# Side-chain replacements in a minibinder against an NlpC/P60 domain

A proline at the start of a helix, with lysine and arginine side chains nearby, was the landmark of the site studied on this NlpC/P60 domain-containing protein from Enterobacteriaceae. Target and binder were examined as modeled complexes, so every structure and outcome below was computed rather than measured.

Target sequence: MEWNKEAAIRLINARAGTRSQHACARYTREAIAAGGIRLDTTNLAKNYGSLLERAGFVKLWPGETILEGDVIVIQGITANEAGHMAMFNGSFWVSDFRQSKDIYPGPGYRKARPAYQIYRMK

Starting 87-residue minibinder: MNEKFKEKVREIIGLYDKYSRNLYKLRNTVHSKLKELKEEFKDDKEAVAKVQNLLEQLKLIPSKEEEFIPQDWNDMYDIKDQLERLL

Predicted complex (target, then binder):
């Protein structure tokens, strides 16, 4: 399957708002679909790792250089058990909003630093 | 949670409407009011723990206007969502 990450990145950049819309997984999944890869769905962002792998994404090693089109899945925290999912656009992690600080979508995540995994379609 | 505690939390949530266009006042007034809330309910261990958690998160949001970036609005509204979950 050939992956059109440019199309995926165009869509996710175009749709991103200024603040969370509580739709990070849907926005990221739909961007991946715009790139030609359809994921199975699940209710919680934190559960997308296995679905990404079934679609052909592979886990990155710790410390690997992040590239555009990479997808992060972050586990939940007490205040938000759904977790988080986003795509790297070359400069920022993007989902239903653009993250300008780091991989974590909010201060609760930055405080708790839950586990995460980054995935890439190779 | 105690109804008096919840009334105070609703007052803090109301600051988001009052300061909807002033991140400096919003961030710093919410911070100040959470400190007051922690002291008022200092004998309630559950309340103190929840308020302290929010205060620690607020430390990750700048207190100085010249240090704000657009995501700081998102982060303050993340805290609003957490406040609403205390009701």
């Amino acid at each position: 399957m050939e992956w059109n990450k440019e199309a995926a990145i165009r869509l996710i950049n175009a749709r991103a708002g200024t603040r969370s819309q509580h739709a990070c997984a849907r926005y990221t999944r739909e961007a991946i679909a715009a790139g030609g890869i359809r994921l199975d769905t699940t209710n919680l962002a934190k559960n997308y790792g296995s679905l990404l792998e079934r679609a052909g994404f592979v886990k990155l090693w710790p410390g690997e250089t992040i590239l555009e089109g990479d997808v992060i899945v972050i586990q939940g925290i007490t205040a938000n058990e759904a977790g988080h999912m986003a795509m790297f656009n070359g400069s920022f992690w993007v989902s239903d909003f653009r993250q300008s600080k780091d991989i974590y979508p909010g201060p609760g995540y930055r405080k708790a630093r839950p586990a995460y995994q980054i995935y890439r379609m190779k | 949670m105690n109804e008096k505690f919840k009334e105070k939390v609703r007052e803090i949530i109301g600051l988001y409407d009052k300061y909807s266009r002033n991140l400096y006042k919003l961030r710093n007034t919410v911070h100040s009011k959470l400190k007051e809330l922690k002291e008022e309910f200092k004998d309630d261990k559950e309340a103190v723990a929840k308020v302290q958690n929010l205060l620690e998160q607020l430390k990750l949001i700048p207190s100085k206007e010249e240090e704000f970036i657009p995501q700081d609005w998102n982060d303050m509204y993340d805290i609003k969502d957490q406040l609403e979950r205390l009701l």

The binder's third helix lay against the target helix bearing Pro107, Gly108, Arg110 and Lys111. Its fourth helix also touched that helix and extended over loops carrying the target's Arg19, His22, Phe97 and Lys101. Each mutant was made from, and compared with, the current lead, meaning the best design up to that point.

## Aspartate in place of Asn53

The mutant with aspartate in place of Asn53, in the binder's third helix, ranked better. Asparagine had hydrogen-bonded to the target's Lys111, and aspartate formed a salt bridge with the same lysine. The side chains are nearly identical in shape, so the gain probably came from pairing opposite charges. This mutant became the current lead.

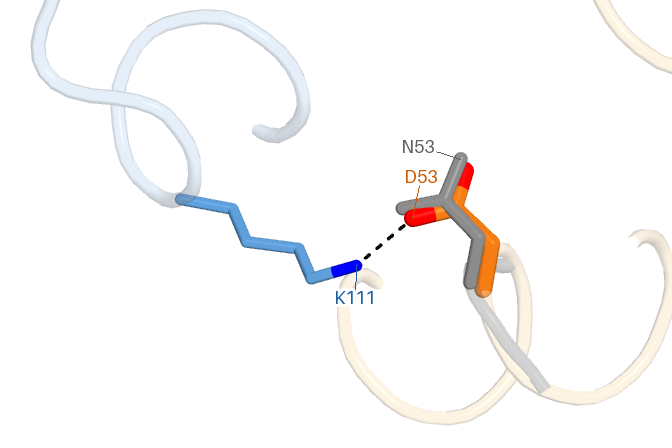
Aspartate in place of binder Asn53 beside target Lys111, with the old side chain in gray, the new one in orange and the target's residues in blue. Throughout, dashed lines are the polar contacts of just the one model drawn; a bond that most other predictions lack is treated as absent in the text.

## Tryptophan in place of Leu60

Tryptophan in place of Leu60, also in the third helix, was predicted to be deleterious. Leucine had rested against the target's Arg110 and Lys111, whose long hydrocarbon stems offer a nonpolar surface. Tryptophan kept Arg110, reached Pro107 and hydrogen-bonded through its backbone to Lys101, but lost Lys111. The broad ring seemed a poorer fit, and leucine was retained.

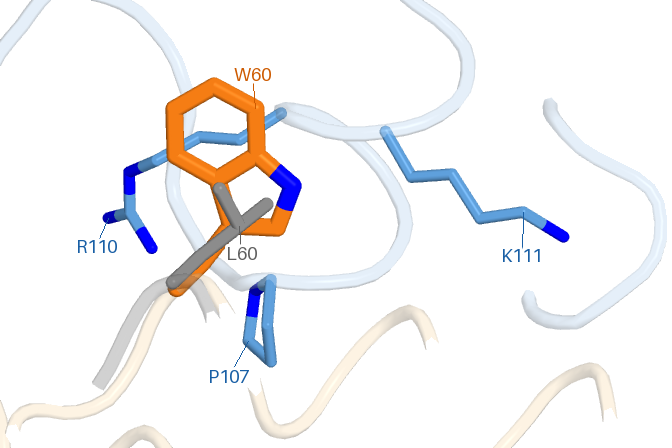
Tryptophan in place of binder Leu60, with target Pro107, Arg110 and Lys111.

## Valine in place of Asp75

With valine in place of Asp75 in the binder's fourth helix, predicted binding was much weaker. The aspartate had formed salt bridges with the target's Lys101 and Arg110 while lying against Pro107. The mutant could not be placed reliably on the target, plausibly because valine offered those positive groups no partner. It was discarded.

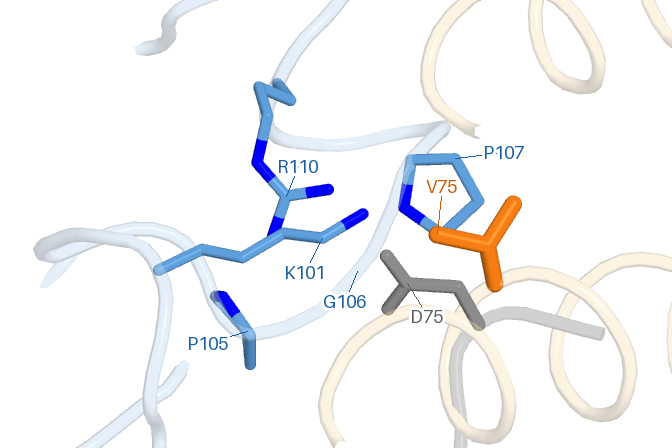
Valine in place of binder Asp75, overlaid on the earlier pose near target Lys101, Pro107 and Arg110.

## Serine in place of Gln71

Serine in place of Gln71, in the fourth helix, ranked worse. Glutamine had touched the target's Phe97, Gln99 and Lys101 and hydrogen-bonded to the backbone of Ser100, Lys101, Tyr104 and Pro105. Serine managed only a hydrogen bond to Ser100 and contact with Lys101. It was apparently too short to span this loop, and glutamine stayed.

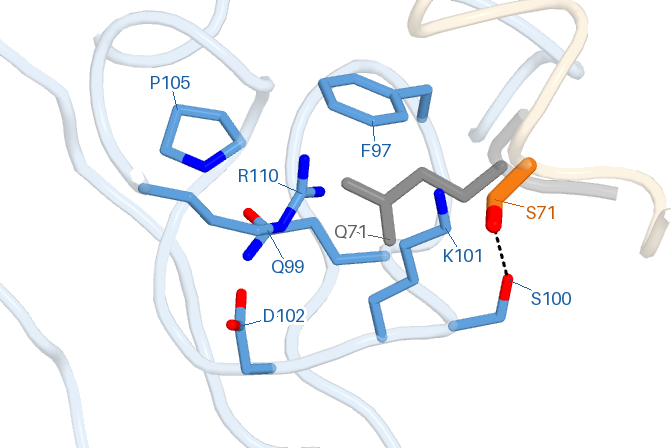
Serine in place of binder Gln71, with target Phe97, Gln99, Ser100, Lys101 and Pro105.

## Tyrosine in place of Asp75 and methionine in place of Arg85

Tyrosine in place of Asp75, together with methionine in place of Arg85, was computed to be strongly unfavorable. These fourth-helix replacements removed the charge serving the target's Lys101 and Arg110 and the group that had hydrogen-bonded to the backbone of its Ala79. No dependable complex emerged, and the mutant was dropped. The lost charge might have sufficed, although the effects could not be separated.

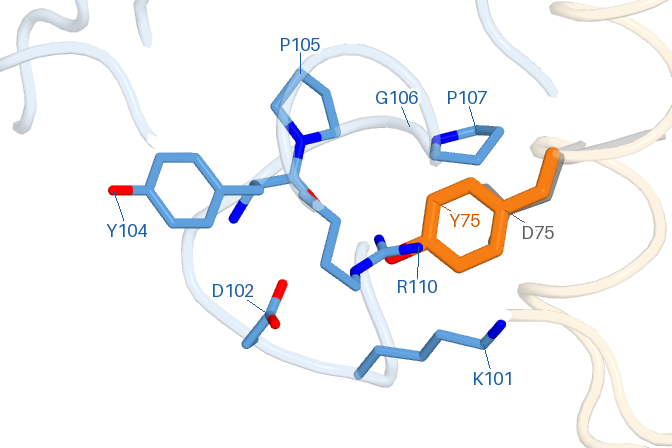
Tyrosine in place of binder Asp75, superimposed on the earlier pose near target Lys101, Tyr104, Pro107 and Arg110.

## Glutamine in place of Asp75 and methionine in place of Arg85

Glutamine in place of Asp75, again with methionine in place of Arg85, ranked much worse and was not kept. Its position on the target was likewise uncertain. Glutamine can hydrogen-bond but cannot form salt bridges, which suggested that polarity alone did not satisfy the target's Lys101 and Arg110. The accompanying methionine left that inference tentative.

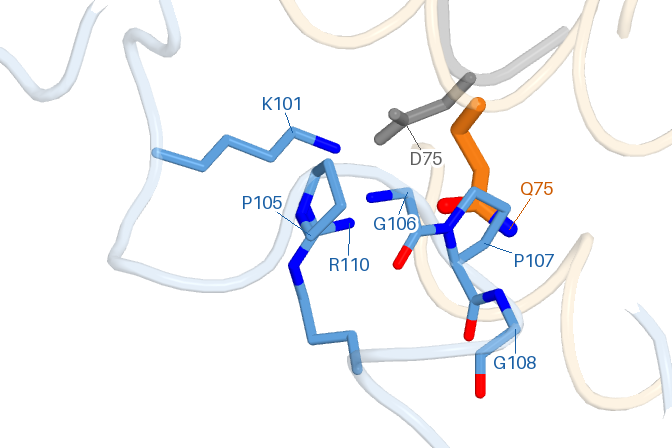
Glutamine in place of binder Asp75, overlaid on the earlier pose near target Lys101, Pro107 and Arg110.

## Asparagine in place of Asp78 and leucine in place of Ile79

Predicted binding fell sharply with asparagine in place of Asp78 and leucine in place of Ile79. Both original residues, in the binder's fourth helix, had leaned on the target's Pro107, whereas the mutant found no convincing arrangement. Either the lost negative charge or the altered branching beside the rigid proline ring could have been responsible. Neither replacement was carried forward.

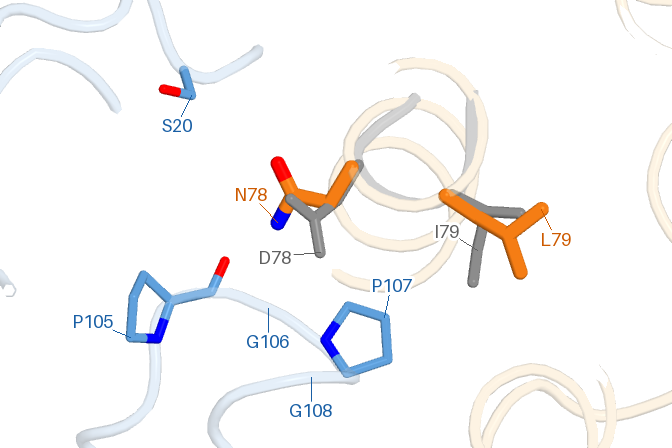
Asparagine and leucine in place of binder Asp78 and Ile79, superimposed on the earlier pose near target Ser20, Pro105 and Pro107.

## Histidine in place of Asn74 and phenylalanine in place of Tyr77

Histidine in place of Asn74 and phenylalanine in place of Tyr77, both in the fourth helix, ranked much worse together. Asparagine had touched the target's Arg19 and Phe97 and hydrogen-bonded to the backbone of Ser20 and Pro105. Histidine kept all but the Pro105 bond and pressed against Ser20, while phenylalanine met Arg19 as tyrosine had. These modest changes did not explain so large a decline. The pair was rejected.

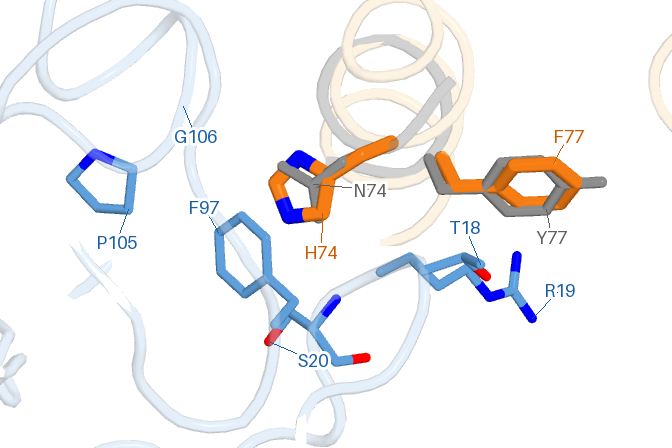
Histidine and phenylalanine in place of binder Asn74 and Tyr77, with target Arg19, Ser20, Phe97 and Pro105.

## Phenylalanine in place of Ile61 and arginine in place of Asp81

Combining phenylalanine in place of Ile61 with arginine in place of Asp81 was predicted to be highly deleterious. Ile61, in a binder loop, had only grazed the target's Lys101 and Pro107, while Asp81, in the fourth helix, had hydrogen-bonded to its His22. The mutant had no trustworthy placement. Added bulk in the loop or charge reversal beside the histidine might have been the cause, and the current lead stood.

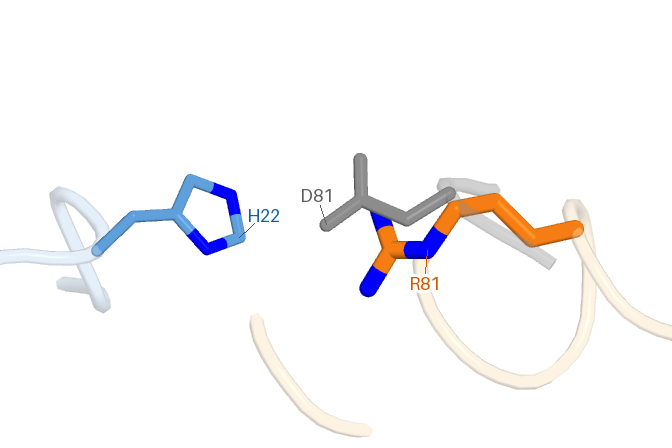
Arginine in place of binder Asp81, beside target His22.

## Lysine in place of Leu60

Lysine in place of Leu60 made predicted binding much weaker. Leucine's contacts with the target's Arg110 and Lys111 gave way to a complex that could not be modeled with confidence. A positive side chain would probably be repelled by those residues, which could explain why lysine cost more than tryptophan. Leucine remained.

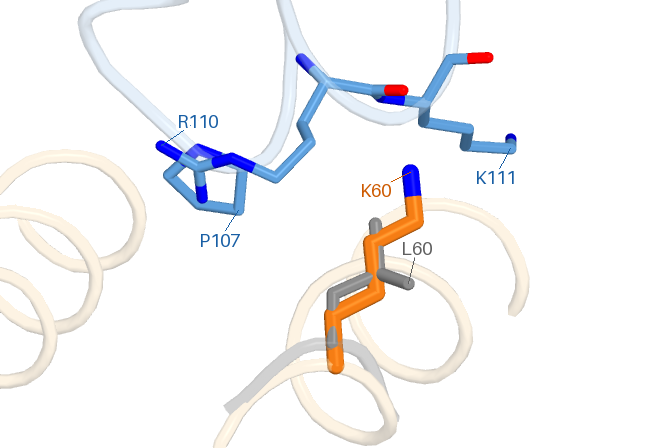
Lysine in place of binder Leu60, overlaid on the earlier pose near target Pro107, Arg110 and Lys111.

## Glutamine in place of Asn74

Glutamine in place of Asn74 was computed to be unfavorable. It still touched the target's Arg19 and Phe97, but exchanged the hydrogen bonds to the Ser20 and Pro105 backbone for contact and a backbone bond at Thr18. The extra methylene appeared to push the amide elsewhere, as though space were limited. The replacement was not adopted.

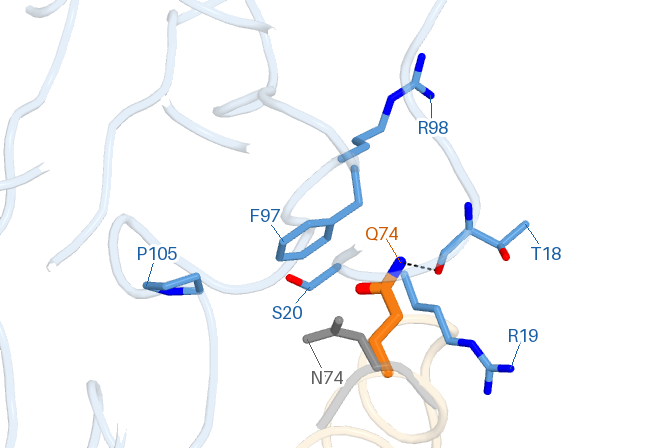
Glutamine in place of binder Asn74, with target Thr18, Arg19, Ser20, Phe97 and Pro105.

## Aspartate in place of Asn74

Aspartate in place of Asn74 ranked much worse and was set aside. No reliable binding geometry was found, despite the similar shape and the nearby target Arg19. Aspartate cannot donate hydrogen bonds to backbone carbonyls as asparagine can, and its charge may have been costly to bury beside the target's Phe97. The same exchange had helped at position 53, where a lysine supplied a partner.

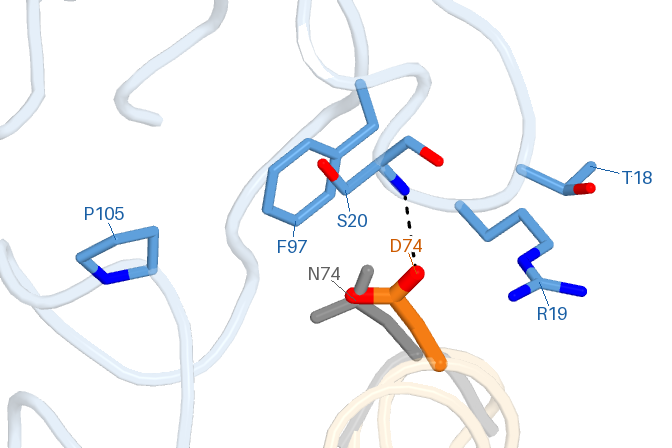
Aspartate in place of binder Asn74, with target Arg19, Ser20, Phe97 and Pro105.

## Leucine in place of Gln57 and arginine in place of Asp75

Leucine in place of Gln57 with arginine in place of Asp75 was predicted to be severely deleterious. Gln57, in the binder's third helix, had lain against the target's Pro107 and Gly108 and hydrogen-bonded to the glycine backbone. Leucine's side chain could not make that bond, and arginine brought positive charge toward the target's Lys101 and Arg110. Either could have left the complex as poorly defined as it was. Both were discarded.

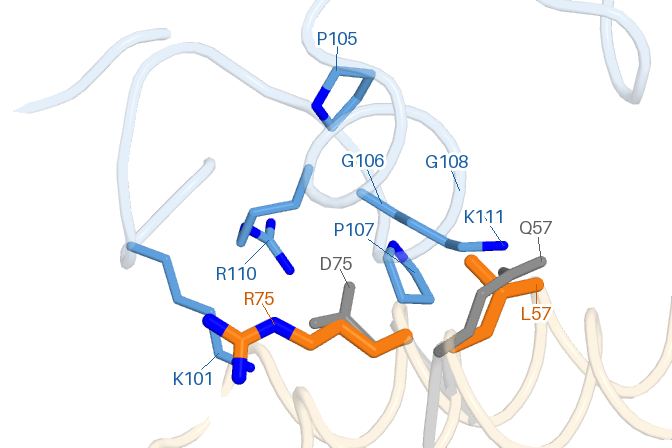
Leucine and arginine in place of binder Gln57 and Asp75, superimposed on the earlier pose near target Lys101, Pro107, Gly108 and Arg110.

## Serine in place of Leu60

Predicted binding was weaker with serine in place of Leu60. Contact with the target's Arg110 and Lys111 disappeared, leaving a hydrogen bond from the binder backbone to Lys101. Taken with tryptophan and lysine, this suggested a preference for a nonpolar side chain of medium size. The current lead kept its leucine.

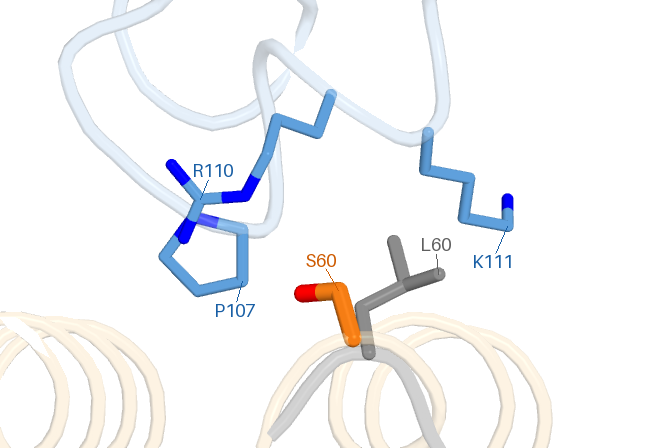
Serine in place of binder Leu60, with target Pro107, Arg110 and Lys111.

## Alanine in place of Asn74

The mutant with alanine in place of Asn74 ranked better. Alanine gave up the hydrogen bonds to the target's Ser20 and Pro105 backbone yet still touched Arg19 and Phe97. A small, uncharged side chain seemed to suit this spot, consistent with the results for histidine, glutamine and aspartate. Alanine also favors helices and carries no amide to strip of water. It joined Asp53 in the current lead.

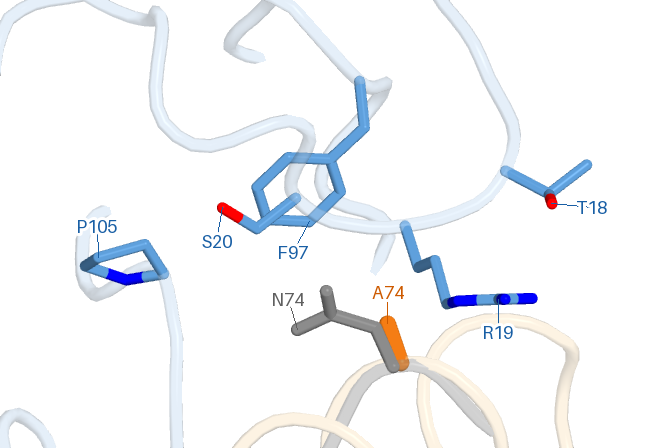
Alanine in place of binder Asn74, with target Arg19, Ser20, Phe97 and Pro105.

## Alanine in place of Lys59 and proline in place of Glu65

Alanine in place of Lys59 and proline in place of Glu65 were together predicted to be beneficial. Position 59 lay in the binder's third helix and position 65 in the following loop. Neither made lasting contact with the target before or after, so contacts did not explain the gain. Proline may have stiffened the loop, but neither replacement was tested alone. Both entered the current lead.

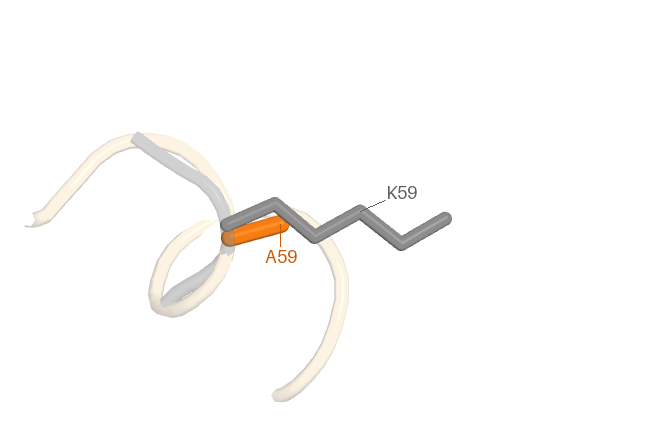
Alanine in place of binder Lys59, with no target residue near enough to be drawn.

## Leucine in place of Asp53

Leucine in place of Asp53 was computed to be strongly unfavorable. The salt bridge with the target's Lys111 became simple nonpolar contact, and a new contact between the binder's Leu60 and the target's Pro107 did not compensate. This supported the inference that position 53 served the lysine's charged tip. Aspartate was retained.

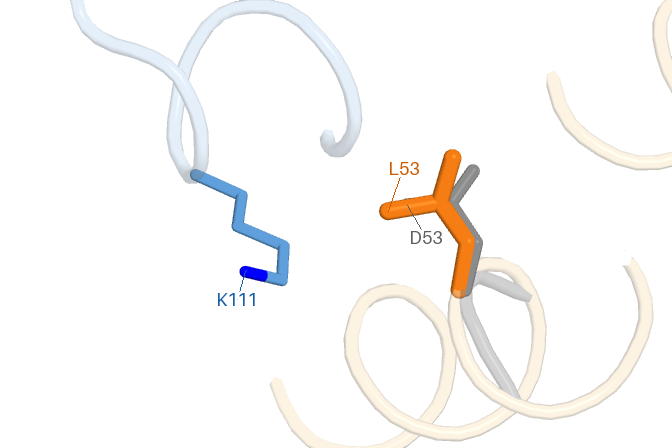
Leucine in place of binder Asp53, beside target Lys111.

## The resulting design and the preferences of the site

The best design carried Asp53, Ala59, Pro65 and Ala74. It ranked much better than the starting binder, and its interface was modeled with confidence.

Final sequence: MNEKFKEKVREIIGLYDKYSRNLYKLRNTVHSKLKELKEEFKDDKEAVAKVQDLLEQLALIPSKPEEFIPQDWADMYDIKDQLERLL

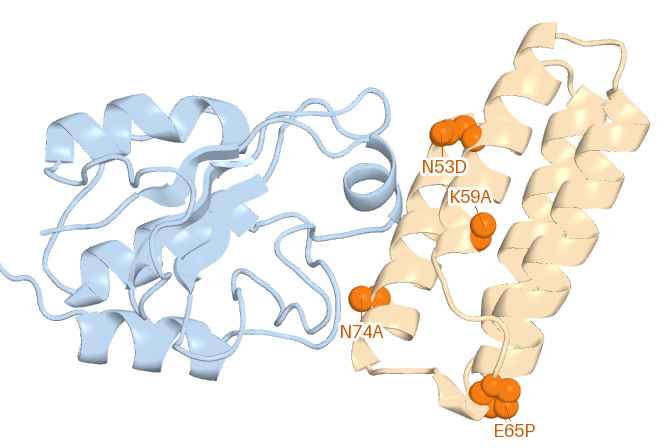
The whole final complex, with the target in pale blue, the binder in pale orange and side chains that differ from the start as orange spheres.

The predictions favored negative charge directly paired with the target's basic residues. Binder Asp53 and Glu56 served Lys111, Asp72 served Lys101, and Asp75 bridged Lys101 and Arg110. Every mutant lacking Asp75 ranked much worse, although only valine was tested alone, and Glu56 and Asp72 were never varied.

Elsewhere in the binder, the predictions favored a medium-sized nonpolar side chain at position 60, against the target's Arg110 and Lys111. Position 71 did better with glutamine, long enough to hydrogen-bond along the target backbone between Ser100 and Tyr104. Position 74 did best with small, uncharged alanine against the target's Arg19 and Phe97. Binder Gln57, Asp78 and Ile79 around the target's Pro107, and Tyr77, Asp81 and Arg85 farther out, appeared worth keeping, though each was changed only within a pair.

The choices to avoid, on these predictions, were removing the acid at position 53 or 75, shortening position 71, placing a bulky, tiny or positive side chain at position 60, and adding size or negative charge at position 74.